# Reshaping a nanobody against NirD

The target is NirD, the small subunit of bacterial nitrite reductase.

Target sequence: MPQFVAVCAVDEIPEGQGRVFQAAGREIALFRVGGQFYALDNICPHRGGPLGEGIVWGTEVTCPWHAWSFDLRTGAYTFDPELAVEKFEVRVEDGQVQVAV

Starting nanobody, numbered sequentially: EVQLVESGGGLVQPGGSLRLSCAASGFTFSNYRVGWFRQAPGQEREFVALIEAEDGRTDYEDSAKGRFTISRDNAKNTVYLQMNSLKPEDTGVYFCAAASTYRYSPKVELYWGQGTQVTVSS

Predicted starting complex, target first:
């Protein structure tokens, strides 16, 4: 069963930005958009680029290596939704962003 | 050398219109997702609109929907933002950004322009 793990304080992620964290042996890309947090596997399925370092355009992120884009809400590749990165549940508790891994 | 140059900014009254241009040189603009971002003084740069490379898909931040239109002219290597029904809240420096959609080196393929000022005031 996945369990929530505290990853960072809410203020470590500026609005419209992503950051990369380690949680429970996983590399997690965590994003803040519209006051909501989204967590994806940081490893872009194309060639392993770091999604948490990508450009956020609305509710999508573009991988910085080869510019594949993914929906933050679902993890789906924008060109082909059958291809997706793993999405993790996120909650905020006591000023900490927690991710279920 | 890659360059993005924004133009078309200016001072306009509320309800007015402006058309911004983002002209690119040094790369094949048609293979890039292009977007507009704006930044008011003391604020983070915020997403406004995008146009995707291959399928021409567009997306807009909520307050821009129905007022702004992003478009692309690949023959002129230029992307436009038509801004109608402008509001004081639209005031800021508008930047274009281009991100590669293809097979370039593992280096980040993201470029920003220098910005063009838009001021909406009565």
């Amino acid at each position: 069963m996945p369990q929530f793990v505290a990853v960072c304080a809410v203020d470590e992620i500026p609005e419209g930005q992503g950051r990369v964290f380690q949680a429970a042996g996983r590399e997690i890309a965590l994003f803040r958009v519209g006051g909501q947090f989204y967590a994806l596997d940081n490893i872009c399925p194309h060639r392993g680029g770091p999604l948490g370092e990508g450009i956020v355009w609305g509710t999508e992120v573009t991988c910085p290596w080869h510019a594949w884009s993914f929906d933050l809400r679902t993890g789906a590749y924008t060109f082909d939704p059958e291809l997706a990165v793993e999405k993790f549940e996120v909650r905020v508790e006591d000023g900490q962003v927690q991710v279920a891994v | 050398e890659v360059q993005l140059v924004e133009s078309g900014g200016g001072l306009v009254q509320p309800g007015g219109s402006l058309r911004l241009s983002c002209a690119a040189s040094g790369f094949t603009f048609s293979n890039y997702r292009v977007g507009w971002f704006r930044q008011a003084p003391g604020q983070e740069r915020e997403f406004v609109a995008l146009i995707e490379a291959e399928d021409g898909r567009t997306d807009y931040e909520d307050s821009a929907k129905g007022r702004f239109t992003i478009s692309r002219d690949n023959a002129k290597n230029t992307v436009y933002l038509q801004m109608n029904s402008l509001k004081p809240e639209d005031t800021g420096v508008y930047f274009c950004a281009a991100a590669s959609t293809y097979r370039y080196s593992p280096k980040v393929e993201l470029y920003w322009g220098q910005g063009t000022q838009v001021t909406v005031s009565s």

Every structure here, and every verdict on whether a mutation helps, harms or preserves binding, is computed rather than measured.

## Candidate 1: R33Q and P106Y

What happens when the binder's R33, in CDR1, becomes glutamine and its P106, in CDR3, becomes tyrosine?

Result: Computed binding drops sharply, and the starting design remains the current lead. Binder R33 lies against target W57 and forms a salt bridge with target E60, while binder P106 only grazes target W65 and H66. The candidate cannot be placed reliably, but losing the positive charge is a plausible cause.

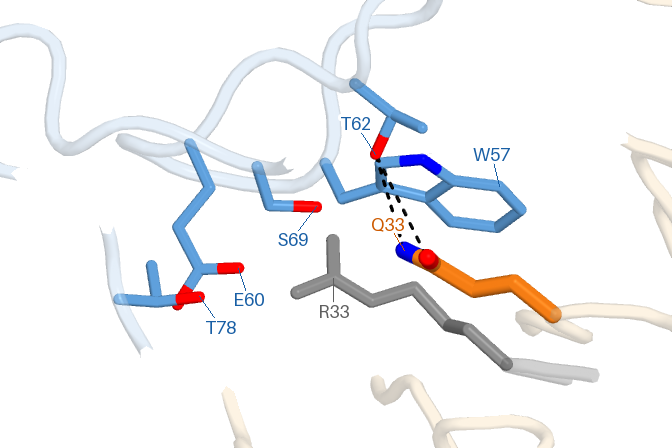
R33Q is shown with the old side chain gray, the new one orange, and target W57, E60, T62, S69 and T78 blue. Here and below, any dashes link polar atoms that lie close in one sampled model; the description keeps to bonds found in a majority of the models.

## Candidate 2: L50N and T101A

How does asparagine at CDR2 position 50 fare alongside alanine at CDR3 position 101?

Result: Predicted binding is reduced, and the docking is uncertain. Binder L50 rests on target W57, whereas binder T101 has no stable partner. A polar amide probably covers the tryptophan less well than leucine does.

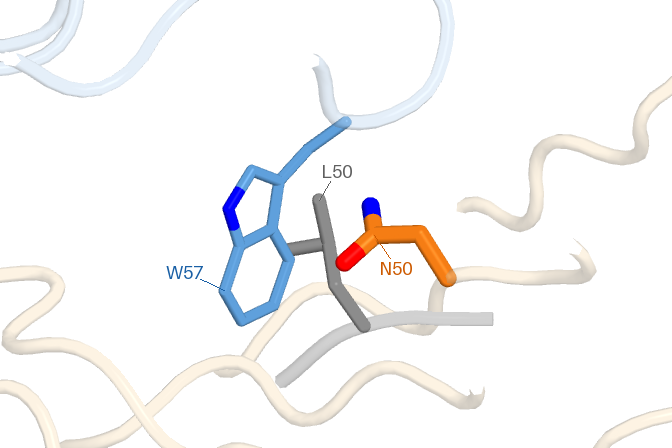
L50N is shown beside target W57.

## Candidate 3: R33L and K107V

What if two positive binder residues turn hydrophobic?

Result: The candidate scores far below the current lead and has no dependable placement. Leucine could still cover target W57 but cannot pair with target E60. Binder K107 only brushes target W65, so suspicion falls mainly on R33L.

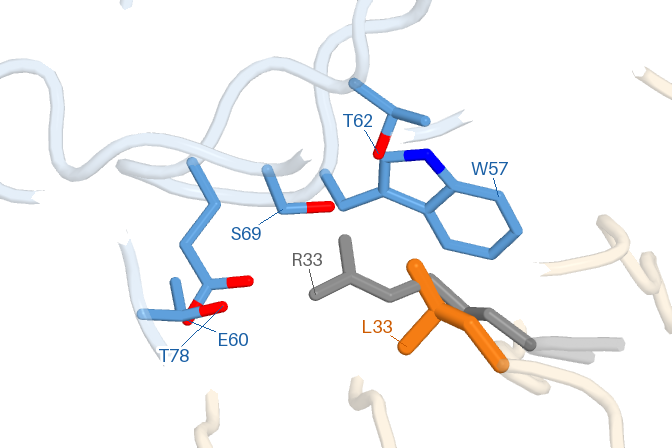
R33L is shown with target residues including W57 and E60.

## Candidate 4: R33V and S100Y

Suppose position 33 shrinks to valine while CDR3 gains a tyrosine?

Result: By the model, this nanobody is much less likely to bind. Valine lacks arginine's reach and charge, and tyrosine adds bulk where binder S100 skims target A67. With no trustworthy structure, either could be responsible.

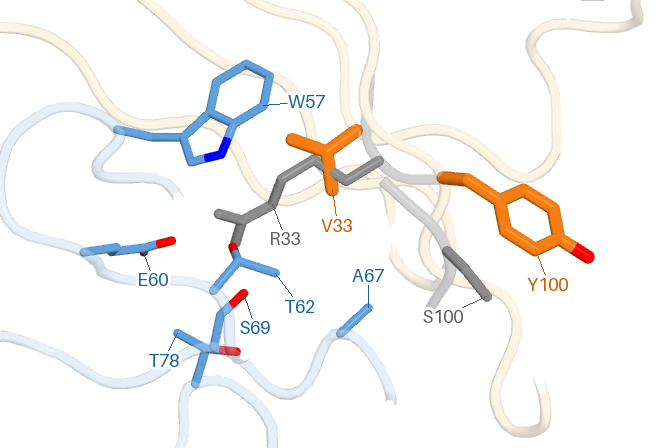
R33V and S100Y appear with target residues including W57, E60 and A67.

## Candidate 5: T101D and L110E

What do two acidic side chains do in CDR3?

Result: Predicted binding is essentially unchanged, and neither mutation is kept. Binder E110 preserves leucine's contact with target I55 and adds a hydrogen bond to target W57, while binder D101 hardly reaches target F79. Binder A97 now meets target W57, and binder Y102 and V108 meet target A67. Extra contacts alone evidently guarantee no gain.

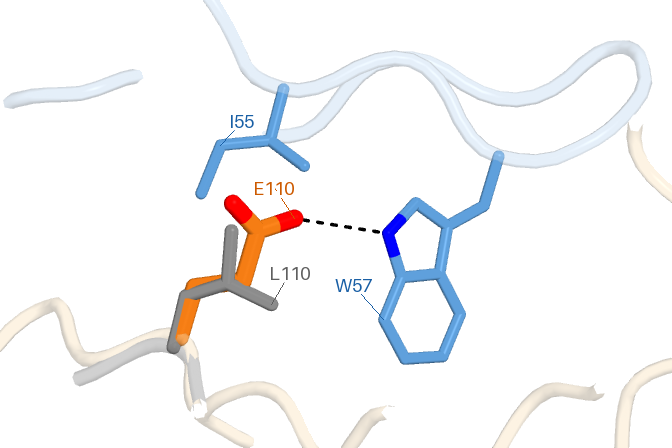
L110E appears with target I55 and W57, the old binder overlaid on the new pose.

## Candidate 6: V34F and E52Q

What follows from an aromatic ring in CDR1 and a neutralized acid in CDR2?

Result: Computed binding falls steeply, leaving no credible complex. Binder V34 has only a glancing contact with target W57, and binder E52 has no lasting one. The contacts do not explain the loss, though phenylalanine might strain the nanobody's own packing.

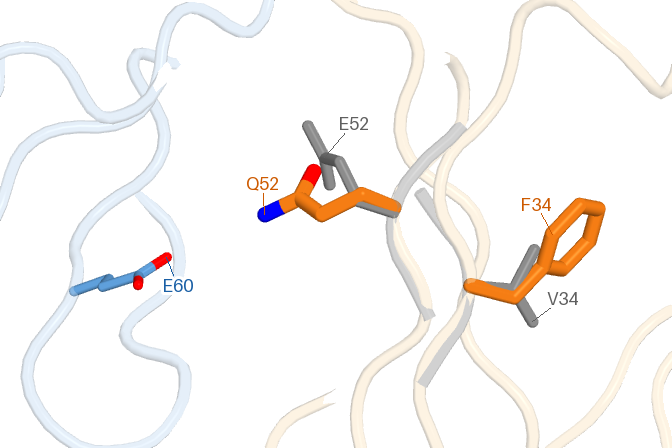
E52Q and V34F are overlaid on the earlier pose, with target E60.

## Candidate 7: R33A and V108Y

How about trimming position 33 to alanine and enlarging CDR3 position 108 to tyrosine?

Result: This pair scores below the current lead, with its position on the target unresolved. Alanine cannot reproduce arginine's contacts with target W57 and E60. Tyrosine may also fit differently where binder V108 meets target P64.

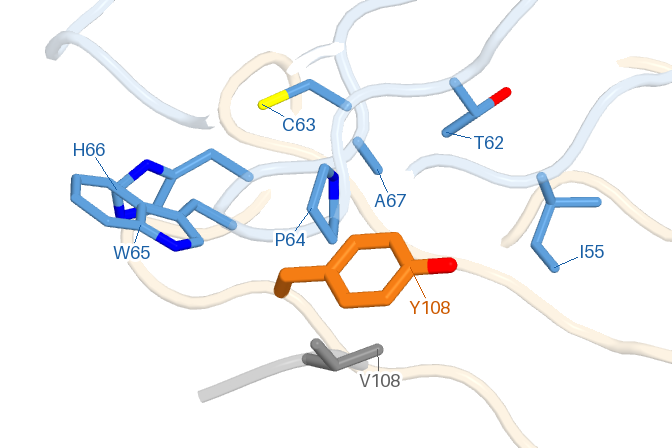
V108Y is overlaid on the earlier pose, with target residues including P64, H66 and A67.

## Candidate 8: G35S and L110V

What comes of adding a small side chain in CDR1 and shortening one in CDR3?

Result: Predicted binding is greatly reduced, and no clear arrangement emerges. Binder G35 just touches target W57, so serine may crowd the ring. Valine may also fall short of target I55, which binder L110 contacts.

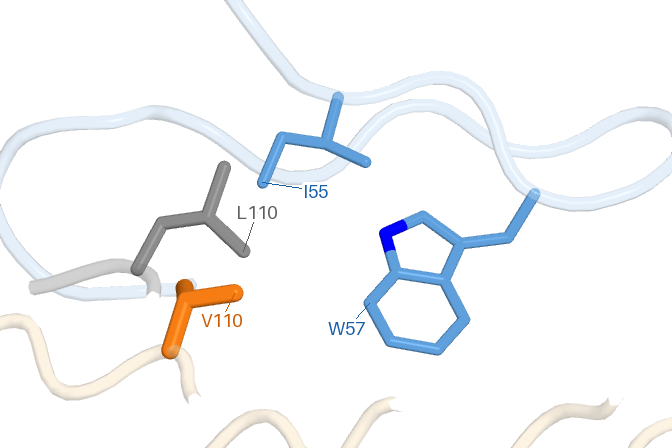
L110V is shown with target I55 and W57.

## Candidate 9: R33N and E109W

What if asparagine takes position 33 and tryptophan takes CDR3 position 109?

Result: The model finds binding far less likely and settles on no placement. Binder E109 has no regular target partner, so the simpler inference is again the loss of arginine's contacts with target W57 and E60.

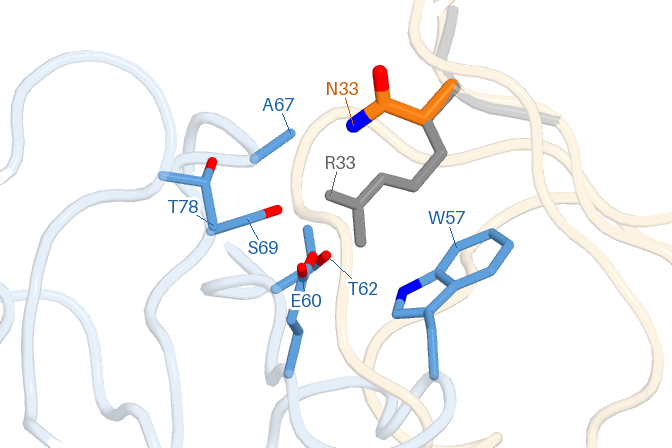
R33N is overlaid on the earlier pose, with target residues including W57 and E60.

## Candidate 10: R33W and P106Y

How do aromatic rings fare at both 33 and 106?

Result: Computed binding goes down heavily, without a reliable structure. Tryptophan offers a broad face to target W57 but no charge for target E60. As in the first candidate, P106Y may share the blame.

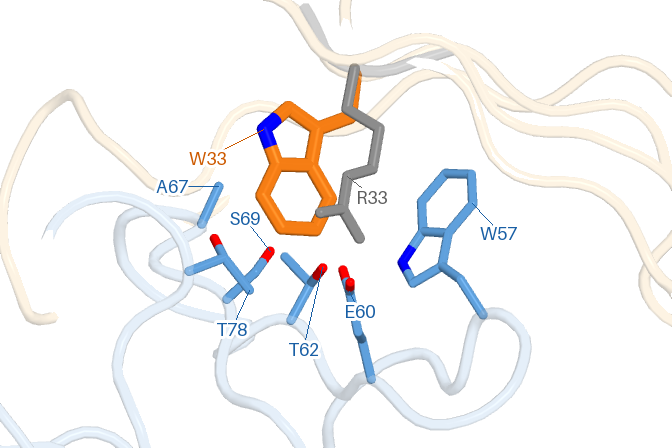
R33W is overlaid on the earlier pose, with target residues including W57 and E60.

## Candidate 11: A99L and L110I

What happens when one hydrophobic CDR3 residue grows and another changes its branching?

Result: Predicted binding is improved, and this becomes the current lead. Binder L99 spans target I55 and W57, where alanine reaches only the tryptophan, and position 110 trades target I55 for W57. Binder A97 also gains contact with target W57, and binder Y102 with target H46 and H66. Together the mutations probably bury the hydrophobic patch more fully.

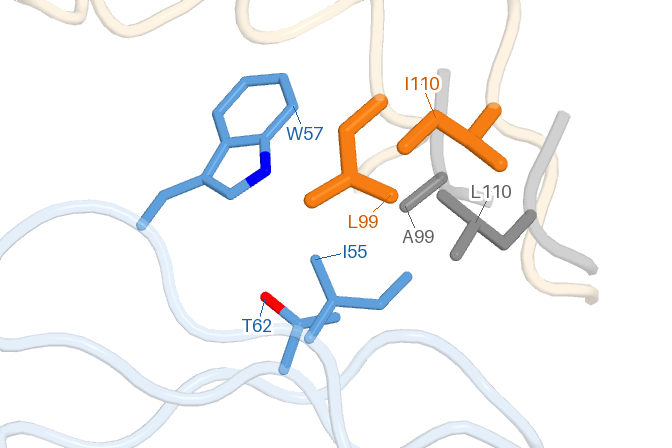
A99L and L110I are shown with target I55, W57 and T62.

## Candidate 12: R33P and D59E

On this background, what do proline in CDR1 and a longer acid in CDR2 do?

Result: They score far below the current lead, with no convincing docking. In that lead, binder R33 lies on target W57 and hydrogen-bonds to target T62 and S69. Proline cannot make those bonds and may distort the backbone. Binder D59 merely skirts target G58 and T59.

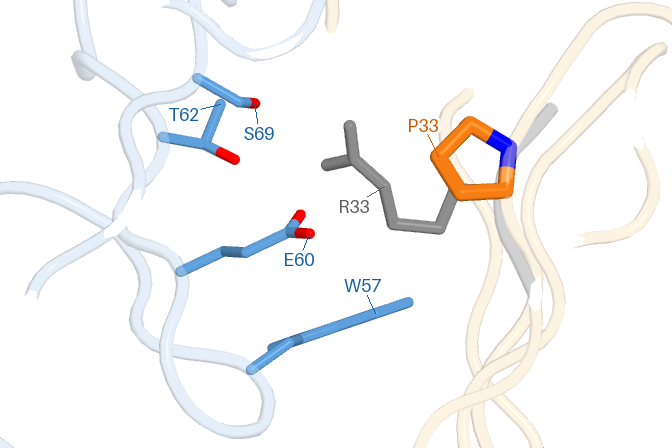
R33P is overlaid on the earlier pose, with target W57, E60, T62 and S69.

## Candidate 13: R57H and T101F

Suppose histidine replaces the CDR2 arginine and phenylalanine enters position 101?

Result: Binding becomes much less likely by the model, and the geometry is uncertain. Binder R57 forms a salt bridge with target E60, which a shorter, mostly neutral histidine would probably lose. Phenylalanine also adds bulk where binder T101 lightly touches target A67 and F79.

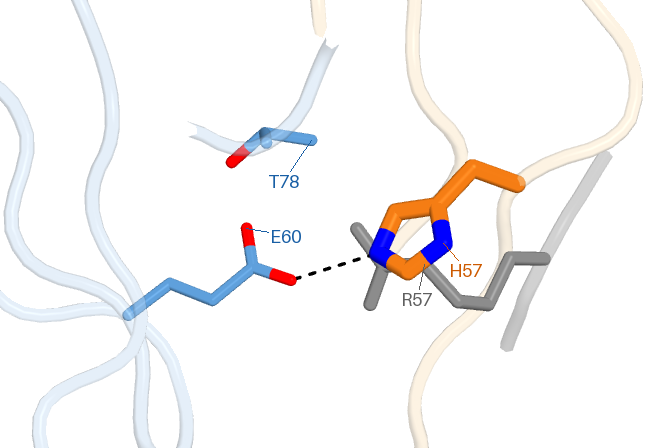
R57H is shown with target E60 and T78.

## Candidate 14: P106D and V108H

What if two nonpolar CDR3 residues become aspartate and histidine?

Result: Computed binding goes up, and both mutations join the current lead. Where proline only grazes target W65 and H66, binder D106 forms a salt bridge with target R47, a hydrogen bond to target H46, and backbone hydrogen bonds with target H46 and W68.

Valine at 108 contacts target P64 and A67. Histidine nestles against target A67, W68 and F79, hydrogen-bonds to target Y77, and pairs backbone to backbone with target H66. Both new residues seem to suit this basic, aromatic surface.

The nanobody also shifts. Its framework F37 reaches target I55, and its E44 meets target Q17 and pairs with target R19. Binder R33 loses its bonds to target T62 and S69, and binder E54 leaves target F79.

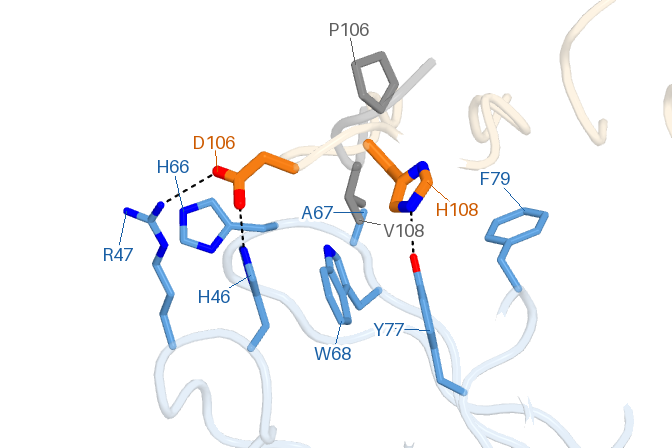
V108H and P106D appear with target residues including H46, R47, W68 and Y77, the old binder overlaid on the new pose.

## Candidate 15: A97G and T101L

How does CDR3 respond to glycine at 97 and leucine at 101?

Result: Predicted binding is reduced. Binder L101 makes fuller contact with target F79 than threonine does, and position 97 stays at the fringe of target W57. These contacts leave the decline unexplained, though glycine may loosen the loop's base.

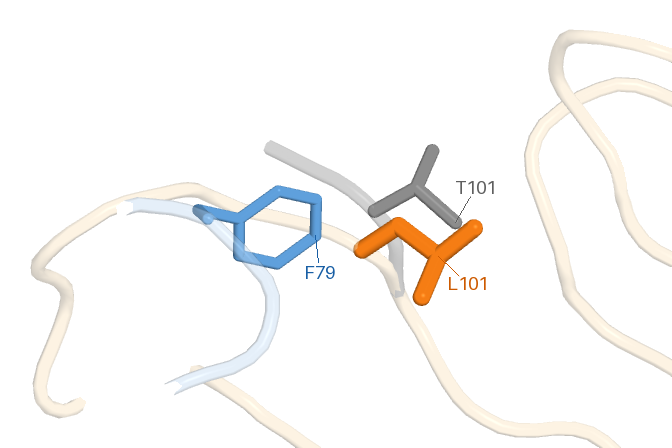
T101L is shown beside target F79.

## Candidate 16: S105G and K107E

What about flanking binder D106 with a glycine and a reversed charge?

Result: The candidate scores above the current lead and replaces it. Position 105 gives up faint contacts with target W68 and Y77, and binder E107 lies against target H66 as lysine does. New packing joins binder R103, D106 and H108 to target W68, H46 and Y77, respectively. The pair may help the loop settle.

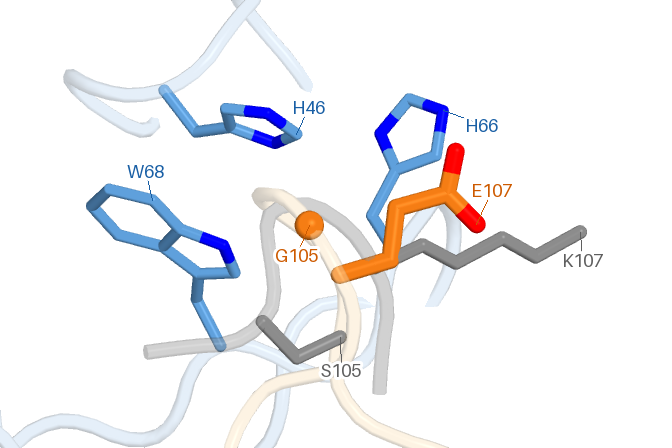
K107E and S105G are shown with target H46, H66 and W68.

## Candidate 17: G35A and E107T

What follows from adding a methyl group at 35 and placing threonine at 107?

Result: Computed binding plunges, and no dependable complex is found. Alanine, like serine earlier, may crowd target W57. Threonine could also disturb the contact between binder position 107 and target H66.

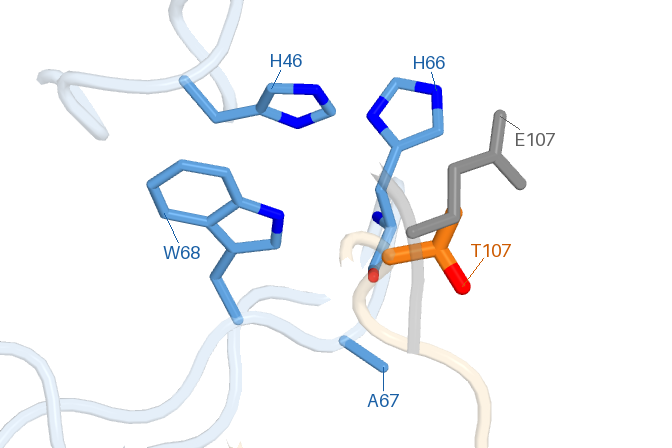
E107T is overlaid on the earlier pose, with target H46, H66, A67 and W68.

## Candidate 18: L99A and I110E

What if position 99 returns to alanine while 110 becomes glutamate?

Result: Predicted binding is strongly reduced. Binder A99 still contacts target W57, but position 110 moves from target A67 to I55 as the nanobody shifts. Binder E44 and R45 lose their hold on target Q17, and the salt bridge to target R19 breaks. Binder E52 gains target F79 and binder R57 pairs with target E60, but binder D59 also approaches that acid, presumably with repulsion. Candidate 5 tolerates the same residues at 99 and 110, so context appears to matter.

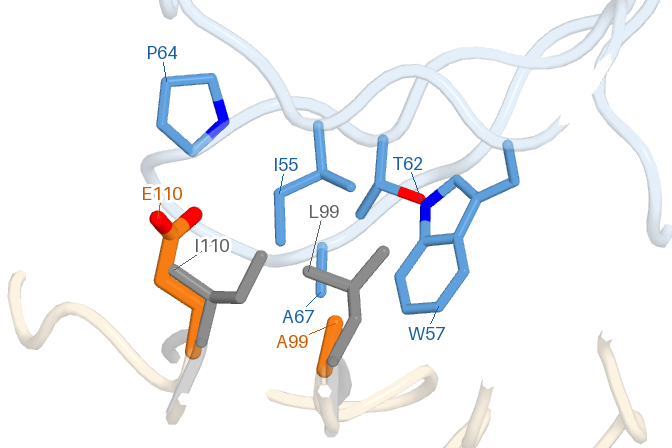
L99A and I110E appear with target residues including I55, W57 and A67, the old binder overlaid on the new pose.

## Candidate 19: A97Y and D106N

How do tyrosine at 97 and a neutral amide at 106 fare?

Result: This candidate is far less likely to bind, by the model, and cannot be positioned with confidence. Asparagine cannot keep binder D106's salt bridge to target R47, and tyrosine may overfill the space where binder A97 meets target W57. Either could account for the loss.

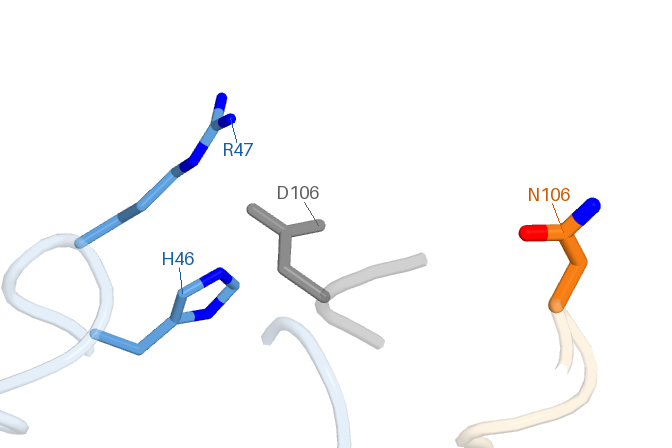
D106N is overlaid on the earlier pose, with target H46 and R47.

## What NirD wants from a binder

The best design is candidate 16, carrying A99L, S105G, P106D, K107E, V108H and L110I. Its predicted binding is far above the starting design's, and its interface is modelled confidently.

Final sequence: EVQLVESGGGLVQPGGSLRLSCAASGFTFSNYRVGWFRQAPGQEREFVALIEAEDGRTDYEDSAKGRFTISRDNAKNTVYLQMNSLKPEDTGVYFCAALSTYRYGDEHEIYWGQGTQVTVSS

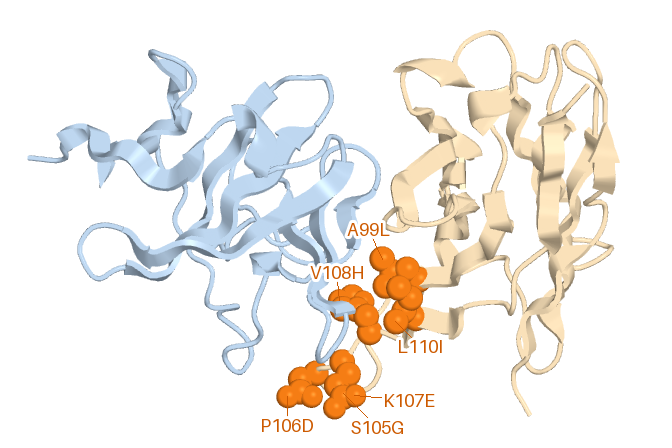
The final complex shows the target in pale blue, the binder in pale orange, and side chains that differ from the start as orange spheres.

The predictions favor a hydrophobic cover over the target strand bearing I55 and W57, supplied by binder F37, F47, L50, A97, L99 and W112. They also favor arginine at binder position 33, which both covers target W57 and pairs with target E60. Every candidate replacing it scores lower.

Along CDR3, they favor an acid at 106 facing target H46 and R47, a polar ring at 108 among target W68, Y77 and F79, and isoleucine at 110 against target A67. Binder G105 and E107 appear to support this loop, while binder E44 adds a salt bridge to target R19.

The predictions discourage enlarging binder positions 35 or 97, making 50 polar, neutralizing 106, or shrinking 99 while charging 110 in the final design. Because the mutations come in pairs, each single-position preference remains an inference.